The target was an LEA type 2 family protein from a Gemmatimonadales bacterium.

Target sequence: MTRWLRARLLLGLGALGCAGLPGLPENPDIQLSRVVVRGLGVTGGNLDLVLDVRNPNQFDLRGTRLVAGFEVEDTHVGDVTYDNPYTVPRDGVTDVTLPLRFTWSGVGAAFRSLLGAGDIPYTMKGQATLTAVGTTINVPFTRRGRAPISRVRVSPIP

Starting minibinder sequence: MSKKYKIVKELEYKGYRFVVIESKDKDGNKIYLVYIPESDDYDKALVYVEIDPDDYKLLDSPVAKDFLDFLIDAYKKKKKKAKQ

A model of the two together, with the target as the first chain:
Amino acid sequence: MTRWLRARLLLGLGALGCAGLPGLPENPDIQLSRVVVRGLGVTGGNLDLVLDVRNPNQFDLRGTRLVAGFEVEDTHVGDVTYDNPYTVPRDGVTDVTLPLRFTWSGVGAAFRSLLGAGDIPYTMKGQATLTAVGTTINVPFTRRGRAPISRVRVSPIP
Amino acid sequence: MSKKYKIVKELEYKGYRFVVIESKDKDGNKIYLVYIPESDDYDKALVYVEIDPDDYKLLDSPVAKDFLDFLIDAYKKKKKKAKQ
């Protein structure tokens, strides 16, 4: 009886010891949470891509550069470079907003129709440059899915 | 009531009539509202888009066709929902 309890405790301690990873940084998890239409004009428009950046590490990550290409279905919508520094706390999450400009001529009629939908199918490919514990790393990412998209405002004219 | 409401342009495209009114943003900068009117009163819109003066200058050019097509598509979708 007593030896069984000790053996189970030892196995539990062993499992906790094995749960720790070696000191290699894990890549952050970068996901698109939503698309916000900031403005539309005669030649194109401006979108905000709101990203969630999750840090699974037990140390802070400092982002210095993030580049992303944004596609809707097989249509390239635009590219963005984000050079503002940001910090993702250890075991935490930070929102990063990427301003993206598109032209009507560049995206065509299919994208124009999708702006009216409640969500949008996307592919986002990019690279994040981060510094952790004095080391700079470049993290490529590809995300595919559907994200909610806000539309042009609808209100009575004052 | 419509004293802030100054029609500066009307245009026709694909059988739709568009009205452009001049306004100001919260900082006093000139802006324009572009929409397809619901009635001859021109004071109601199901959908409108705010554009700046540089965009306003382009409304009569061929580059505006994609923008006007977007407005038509958005208007038709909103009108369909309003009828249901």

All structures and outcomes described here were computed, not measured.

## Round 1

For this binder, F67I was predicted to hinder binding severely. F67, in the binder's second helix, had rested against target G41 and V42, whereas the isoleucine variant could not be placed reliably on the target. A β-branched side chain may have fitted this surface poorly. The starting design remained the template.

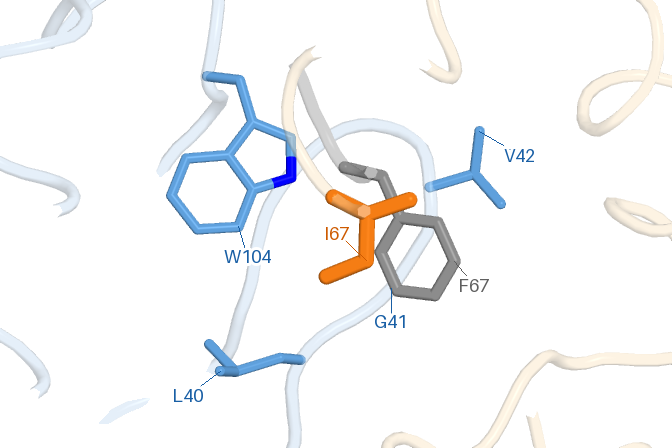
F67I beside target L40, G41, V42 and W104, with the old side chain in gray, the new one in orange and target residues in blue. These views use one predicted model apiece and draw its polar contacts as dashes; the discussion ignores those that don't recur across predictions.

## Round 2

Predicted binding by the D54S/D66G/K77F variant surpassed that of the template. Binder position 54 made no lasting contact in either form. G66 gave up aspartate's packing against target W104 and its salt bridge to R112, while F77 traded lysine's hydrogen bond to the target S113 backbone for nonpolar contact with A117. Binder L33 and Y48 also gained contacts with target P158 and V154, respectively. The new packing may have outweighed the lost polar interactions, but no edit was tested alone. All three entered the template.

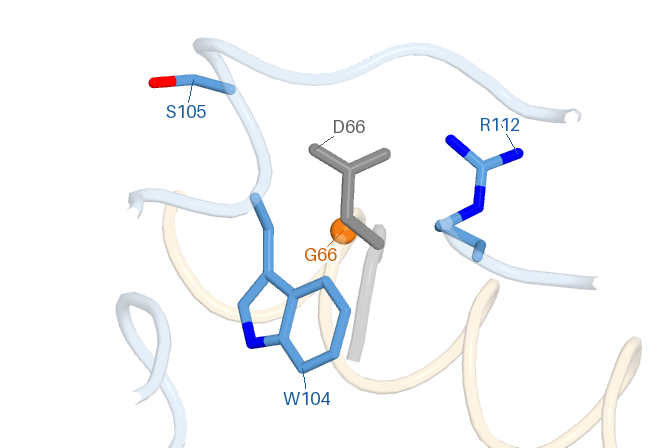
D66G beside target W104, S105 and R112.

## Round 3

The D55S variant was predicted to bind worse and was dropped. Like aspartate, serine in the binder's first helix lay against target G41 and V42 and hydrogen-bonded to the V42 backbone, so local contacts did not explain the decline. Farther away, binder A45 lost a backbone hydrogen bond to target S155, and binder Y48 left target V154 and P158.

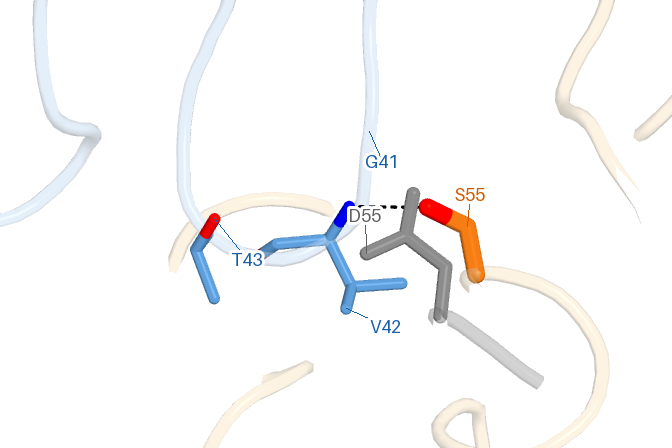
D55S beside target G41, V42 and T43.

## Round 4

In the F67P variant, modelled recognition of the target was better. Proline kept contact with target V42 and W104 but not G41, and the binder shifted. Binder Y48 gained packing and a backbone hydrogen bond with target R151, and binder L33 moved from target P158 to V154. Proline's compact ring may have permitted a seating that neither phenylalanine nor isoleucine favored, although isoleucine had been tried in a different background. F67P was carried forward.

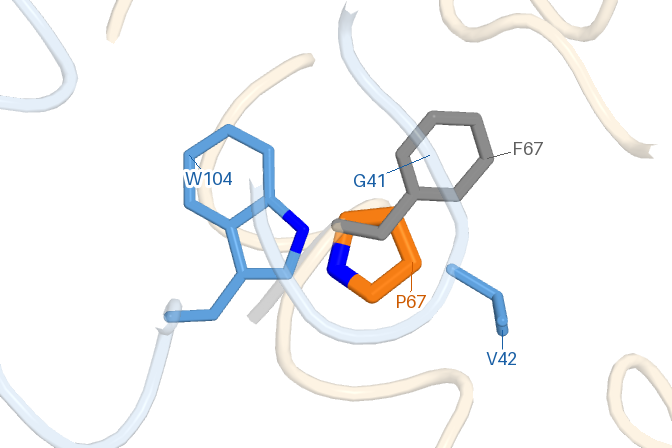
F67P beside target G41, V42 and W104.

## Round 5

Following D43Q, computed affinity decreased sharply relative to the template. D43, in a binder loop, had no persistent target partner, and glutamine only grazed target I157 and P158. Binder L33 and Y48 both lost their hold on target V154, suggesting an indirect effect that the contacts at position 43 did not explain. The edit was discarded.

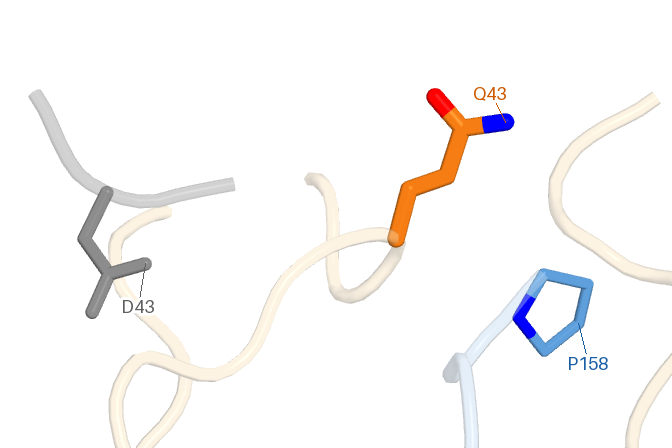
D43Q near target P158, with the old binder laid onto the new pose.

## Round 6

D27N/E50M/D73N strongly disfavored binding in the prediction and was not kept. Binder D27 lay in a loop without stable target contact. E50, in the binder's fourth strand, had formed a salt bridge with target R151, and D73, in its second helix, another with target R112. No dependable binding arrangement emerged for the variant. Neutralizing both arginine partners was a plausible cause, though this round could not separate the edits.

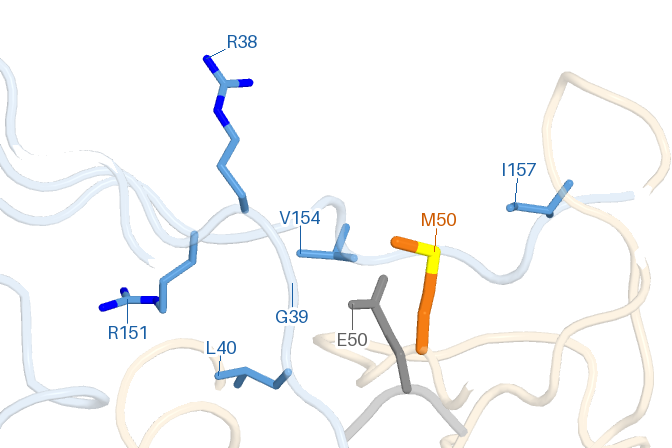
E50M among target R38, G39, L40, R151, V154 and I157.

## Round 7

For this binder, P67F/F70Y/D73N was predicted to hinder binding. The restored F67 regained target G41. Y70, in the binder's second helix, retained target L40, W104 and L115 but exchanged R112 for G116, while binder N73 lost the salt bridge to target R112 and touched S113 instead. The binder shifted, giving up the L33 and Y48 contacts gained in round 4. The template was unchanged.

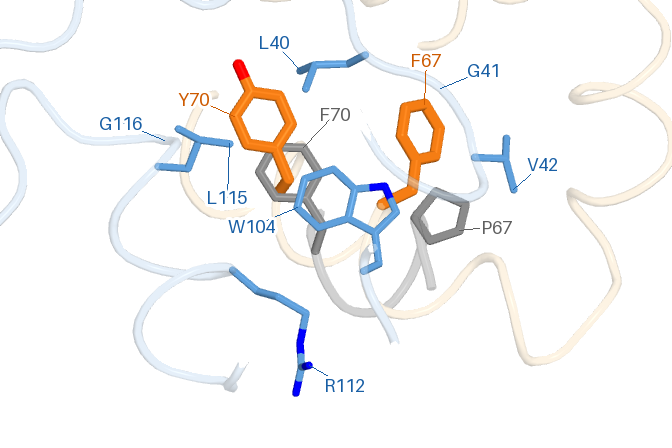
F70Y and P67F among target L40, G41, V42, W104, R112, L115 and G116.

## Round 8

Modelled binding by the E50M/P67F/F70Y variant trailed that of the template. Binder M50 met target V154 in place of glutamate's salt bridge to R151 and backbone hydrogen bond with L40. Binder F67 again reached target G41, and binder Y70 again lacked contact with target R112. As the binder moved, its Y48 also left target R151. Weaker engagement of both arginines may have contributed, and the edits were set aside.

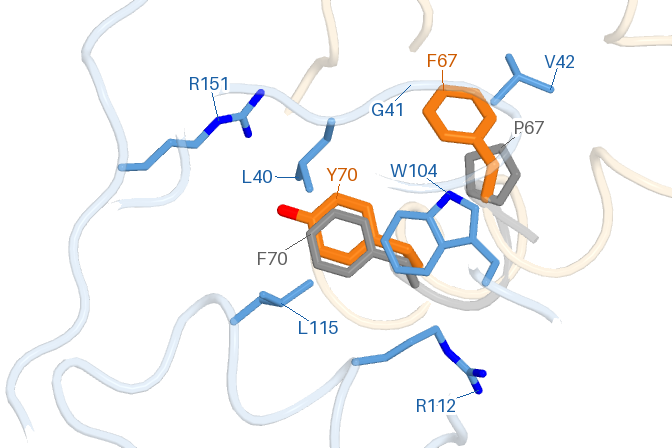
F70Y and P67F among target L40, G41, V42, W104, R112, L115 and R151.

## Round 9

The E50M/D55S/P67F variant was expected to bind far worse and was dropped. Binder M50 merely brushed target L40 and could not pair with R151, although binder S55 hydrogen-bonded to the target V42 backbone and binder F67 regained target G41. The altered orientation brought binder K78 close to target R151. That arginine had thus lost an acidic partner and acquired a positive neighbor, probably an unfavorable exchange.

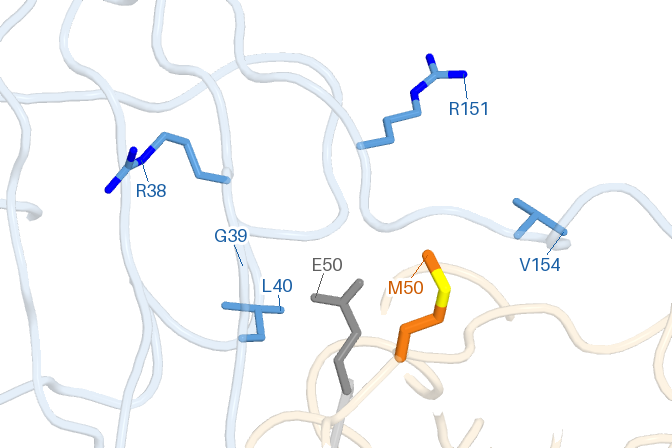
E50M among target R38, G39, L40, R151 and V154.

## Round 10

In the I21V/V49Y/E50Q variant, predicted recognition of the target was much poorer. Binder V21 lost only a marginal contact with target P156. In the binder's fourth strand, Y49 reached beyond valine's contact with target G41 to L40 and W104 and added hydrogen bonds. Its neighbor Q50, however, lost the salt bridge to target R151 and the backbone pairing with L40, and binder Y48 also left that arginine. The added contacts apparently did not compensate, and the template stood.

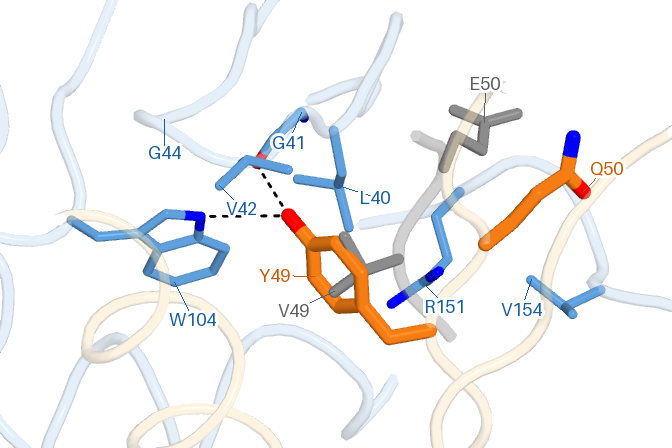
V49Y and E50Q among target L40, G41, V42, W104, R151 and V154.

## Round 11

Computed affinity decreased following D27N/P67F/D73N, with the template as reference. Binder position 27 still made no lasting contact, F67 regained target G41, and N73 lay against target S113 instead of pairing with R112. As in every variant that restored F67, the binder shifted and its Y48 left target R151, consistent with proline supporting the template's orientation. None of the edits was retained.

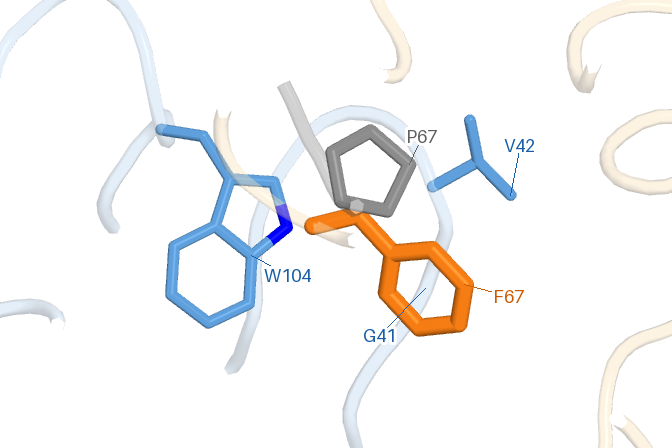
P67F beside target G41, V42 and W104.

## Round 12

K6H/S23G/G66Y was predicted to disfavor binding strongly and was rejected. Binder H6 lost a faint contact with target I157, and binder G23 lost serine's hydrogen bond to the target S155 backbone. Binder Y66 settled against target W104 and S105, but the adjacent P67 lost contact with that tryptophan, and binder D55 left target V42. The bulky ring may have displaced existing packing, though its effect was not isolated.

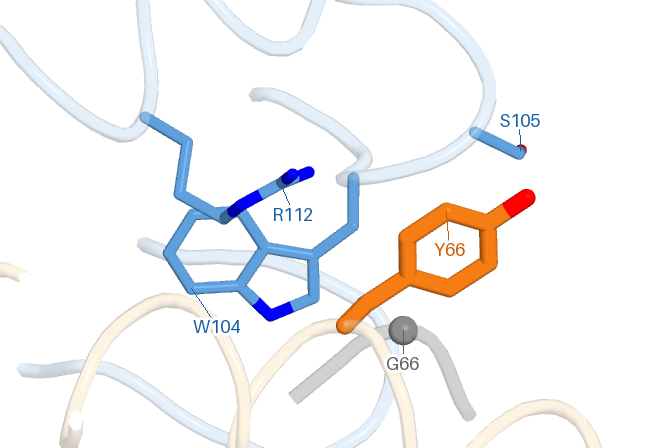
G66Y beside target W104, S105 and R112.

## Round 13

For this binder, D73N alone greatly hindered modelled binding. Aspartate had lain against target R112 and formed a salt bridge with it, and the variant had no reliable placement. Because asparagine is similar in size but neutral, the charge was probably what mattered. The smaller declines in rounds 7 and 11, where F67 was also present, suggested that this dependence varied with the binder's orientation. D73 was retained.

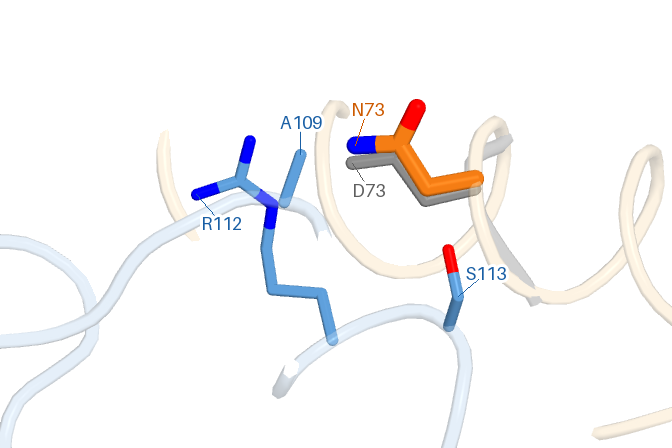
D73N near target A109, R112 and S113, with the variant laid onto the earlier design's pose.

## Round 14

Predicted binding by the E50M variant trailed far behind that of the template. Methionine preserved the backbone hydrogen bond with target L40 but lost the salt bridge to R151. Binder Y48 also lost its hydrogen bond to target V154, and binder D55 its contact with target V42. Since every variant with methionine or glutamine here had fared worse, a negative charge appeared important. E50 was kept.

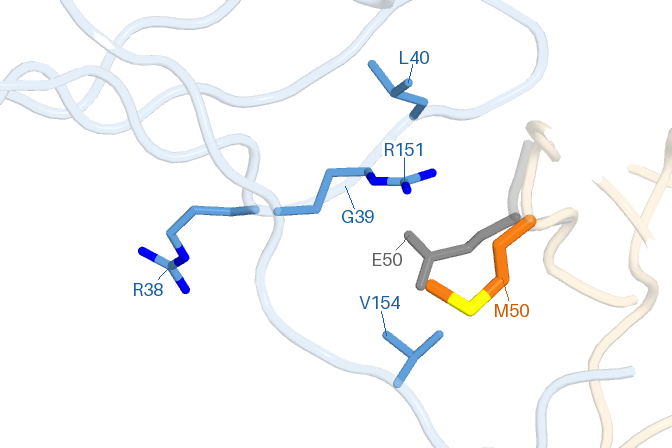
E50M among target R38, G39, L40, R151 and V154.

## Round 15

The S23F variant was predicted to bind much worse and was dropped. S23, in the binder's second strand, had hydrogen-bonded to the target S155 backbone, and no convincing complex emerged with phenylalanine. The edit removed the hydroxyl, as glycine had in round 12, and the large ring may also have crowded the target's C-terminal loop.

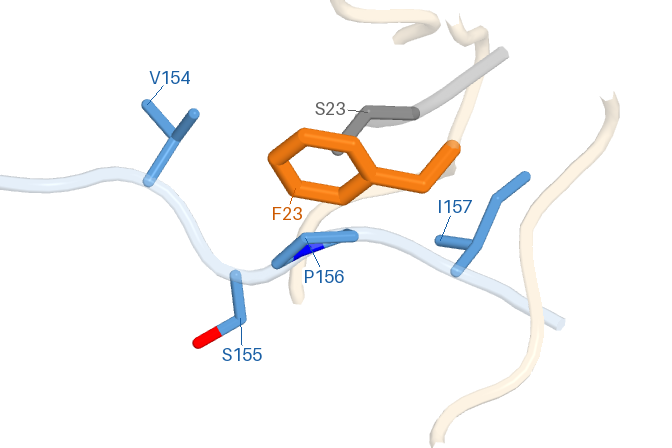
S23F near target V154, S155, P156 and I157, with the variant laid onto the earlier design's pose.

## Final design

The best design was the round 4 template, carrying D54S/D66G/F67P/K77F. It was predicted to bind far better than the starting design, and its interface was modelled with confidence.

Final sequence: MSKKYKIVKELEYKGYRFVVIESKDKDGNKIYLVYIPESDDYDKALVYVEIDPSDYKLLDSPVAKGPLDFLIDAYKFKKKKAKQ

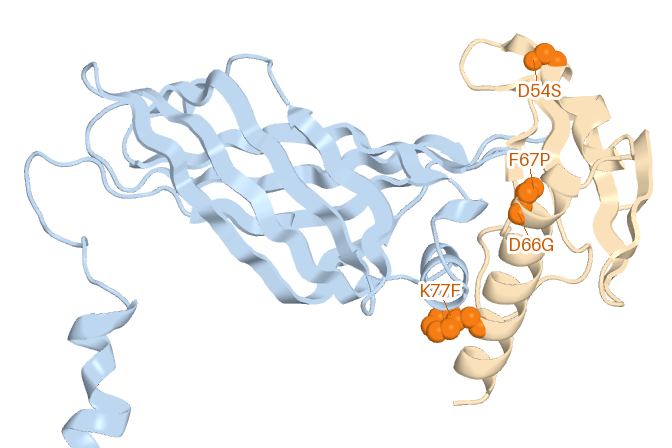
The whole final complex, with the target in pale blue, the binder in pale orange and side chains that differ from the start as orange spheres.

The predictions favored a nonpolar center flanked by acidic partners for two target arginines. Binder F70 lay against target L40, W104, R112 and L115, while binder I51, D55, L58, V63 and P67 surrounded target V42. Single edits supported a carboxylate at binder position 50 for target R151, another at 73 for target R112, a compact proline at 67, and aspartate over serine at 55.

Along the target's C-terminal loop, the favored arrangement used the binder's small, hydrogen-bonding S23, nonpolar I31 and L33, and Y48, which both packed and hydrogen-bonded. Glycine at binder position 66 and an aromatic ring at 77, facing target S113 and A117, were favored only as part of a combined edit.

The predictions argued against neutralizing binder E50 or D73, placing bulk at 23 or isoleucine at 67, and replacing D43 with glutamine despite its lack of direct contact. Tyrosine at binder position 49, 66 or 70 appeared only in combinations that fared worse, so its own effect remained uncertain. Overall, the predictions favored preserving both salt bridges and the hold on target R151 and V154 over adding contacts at their expense.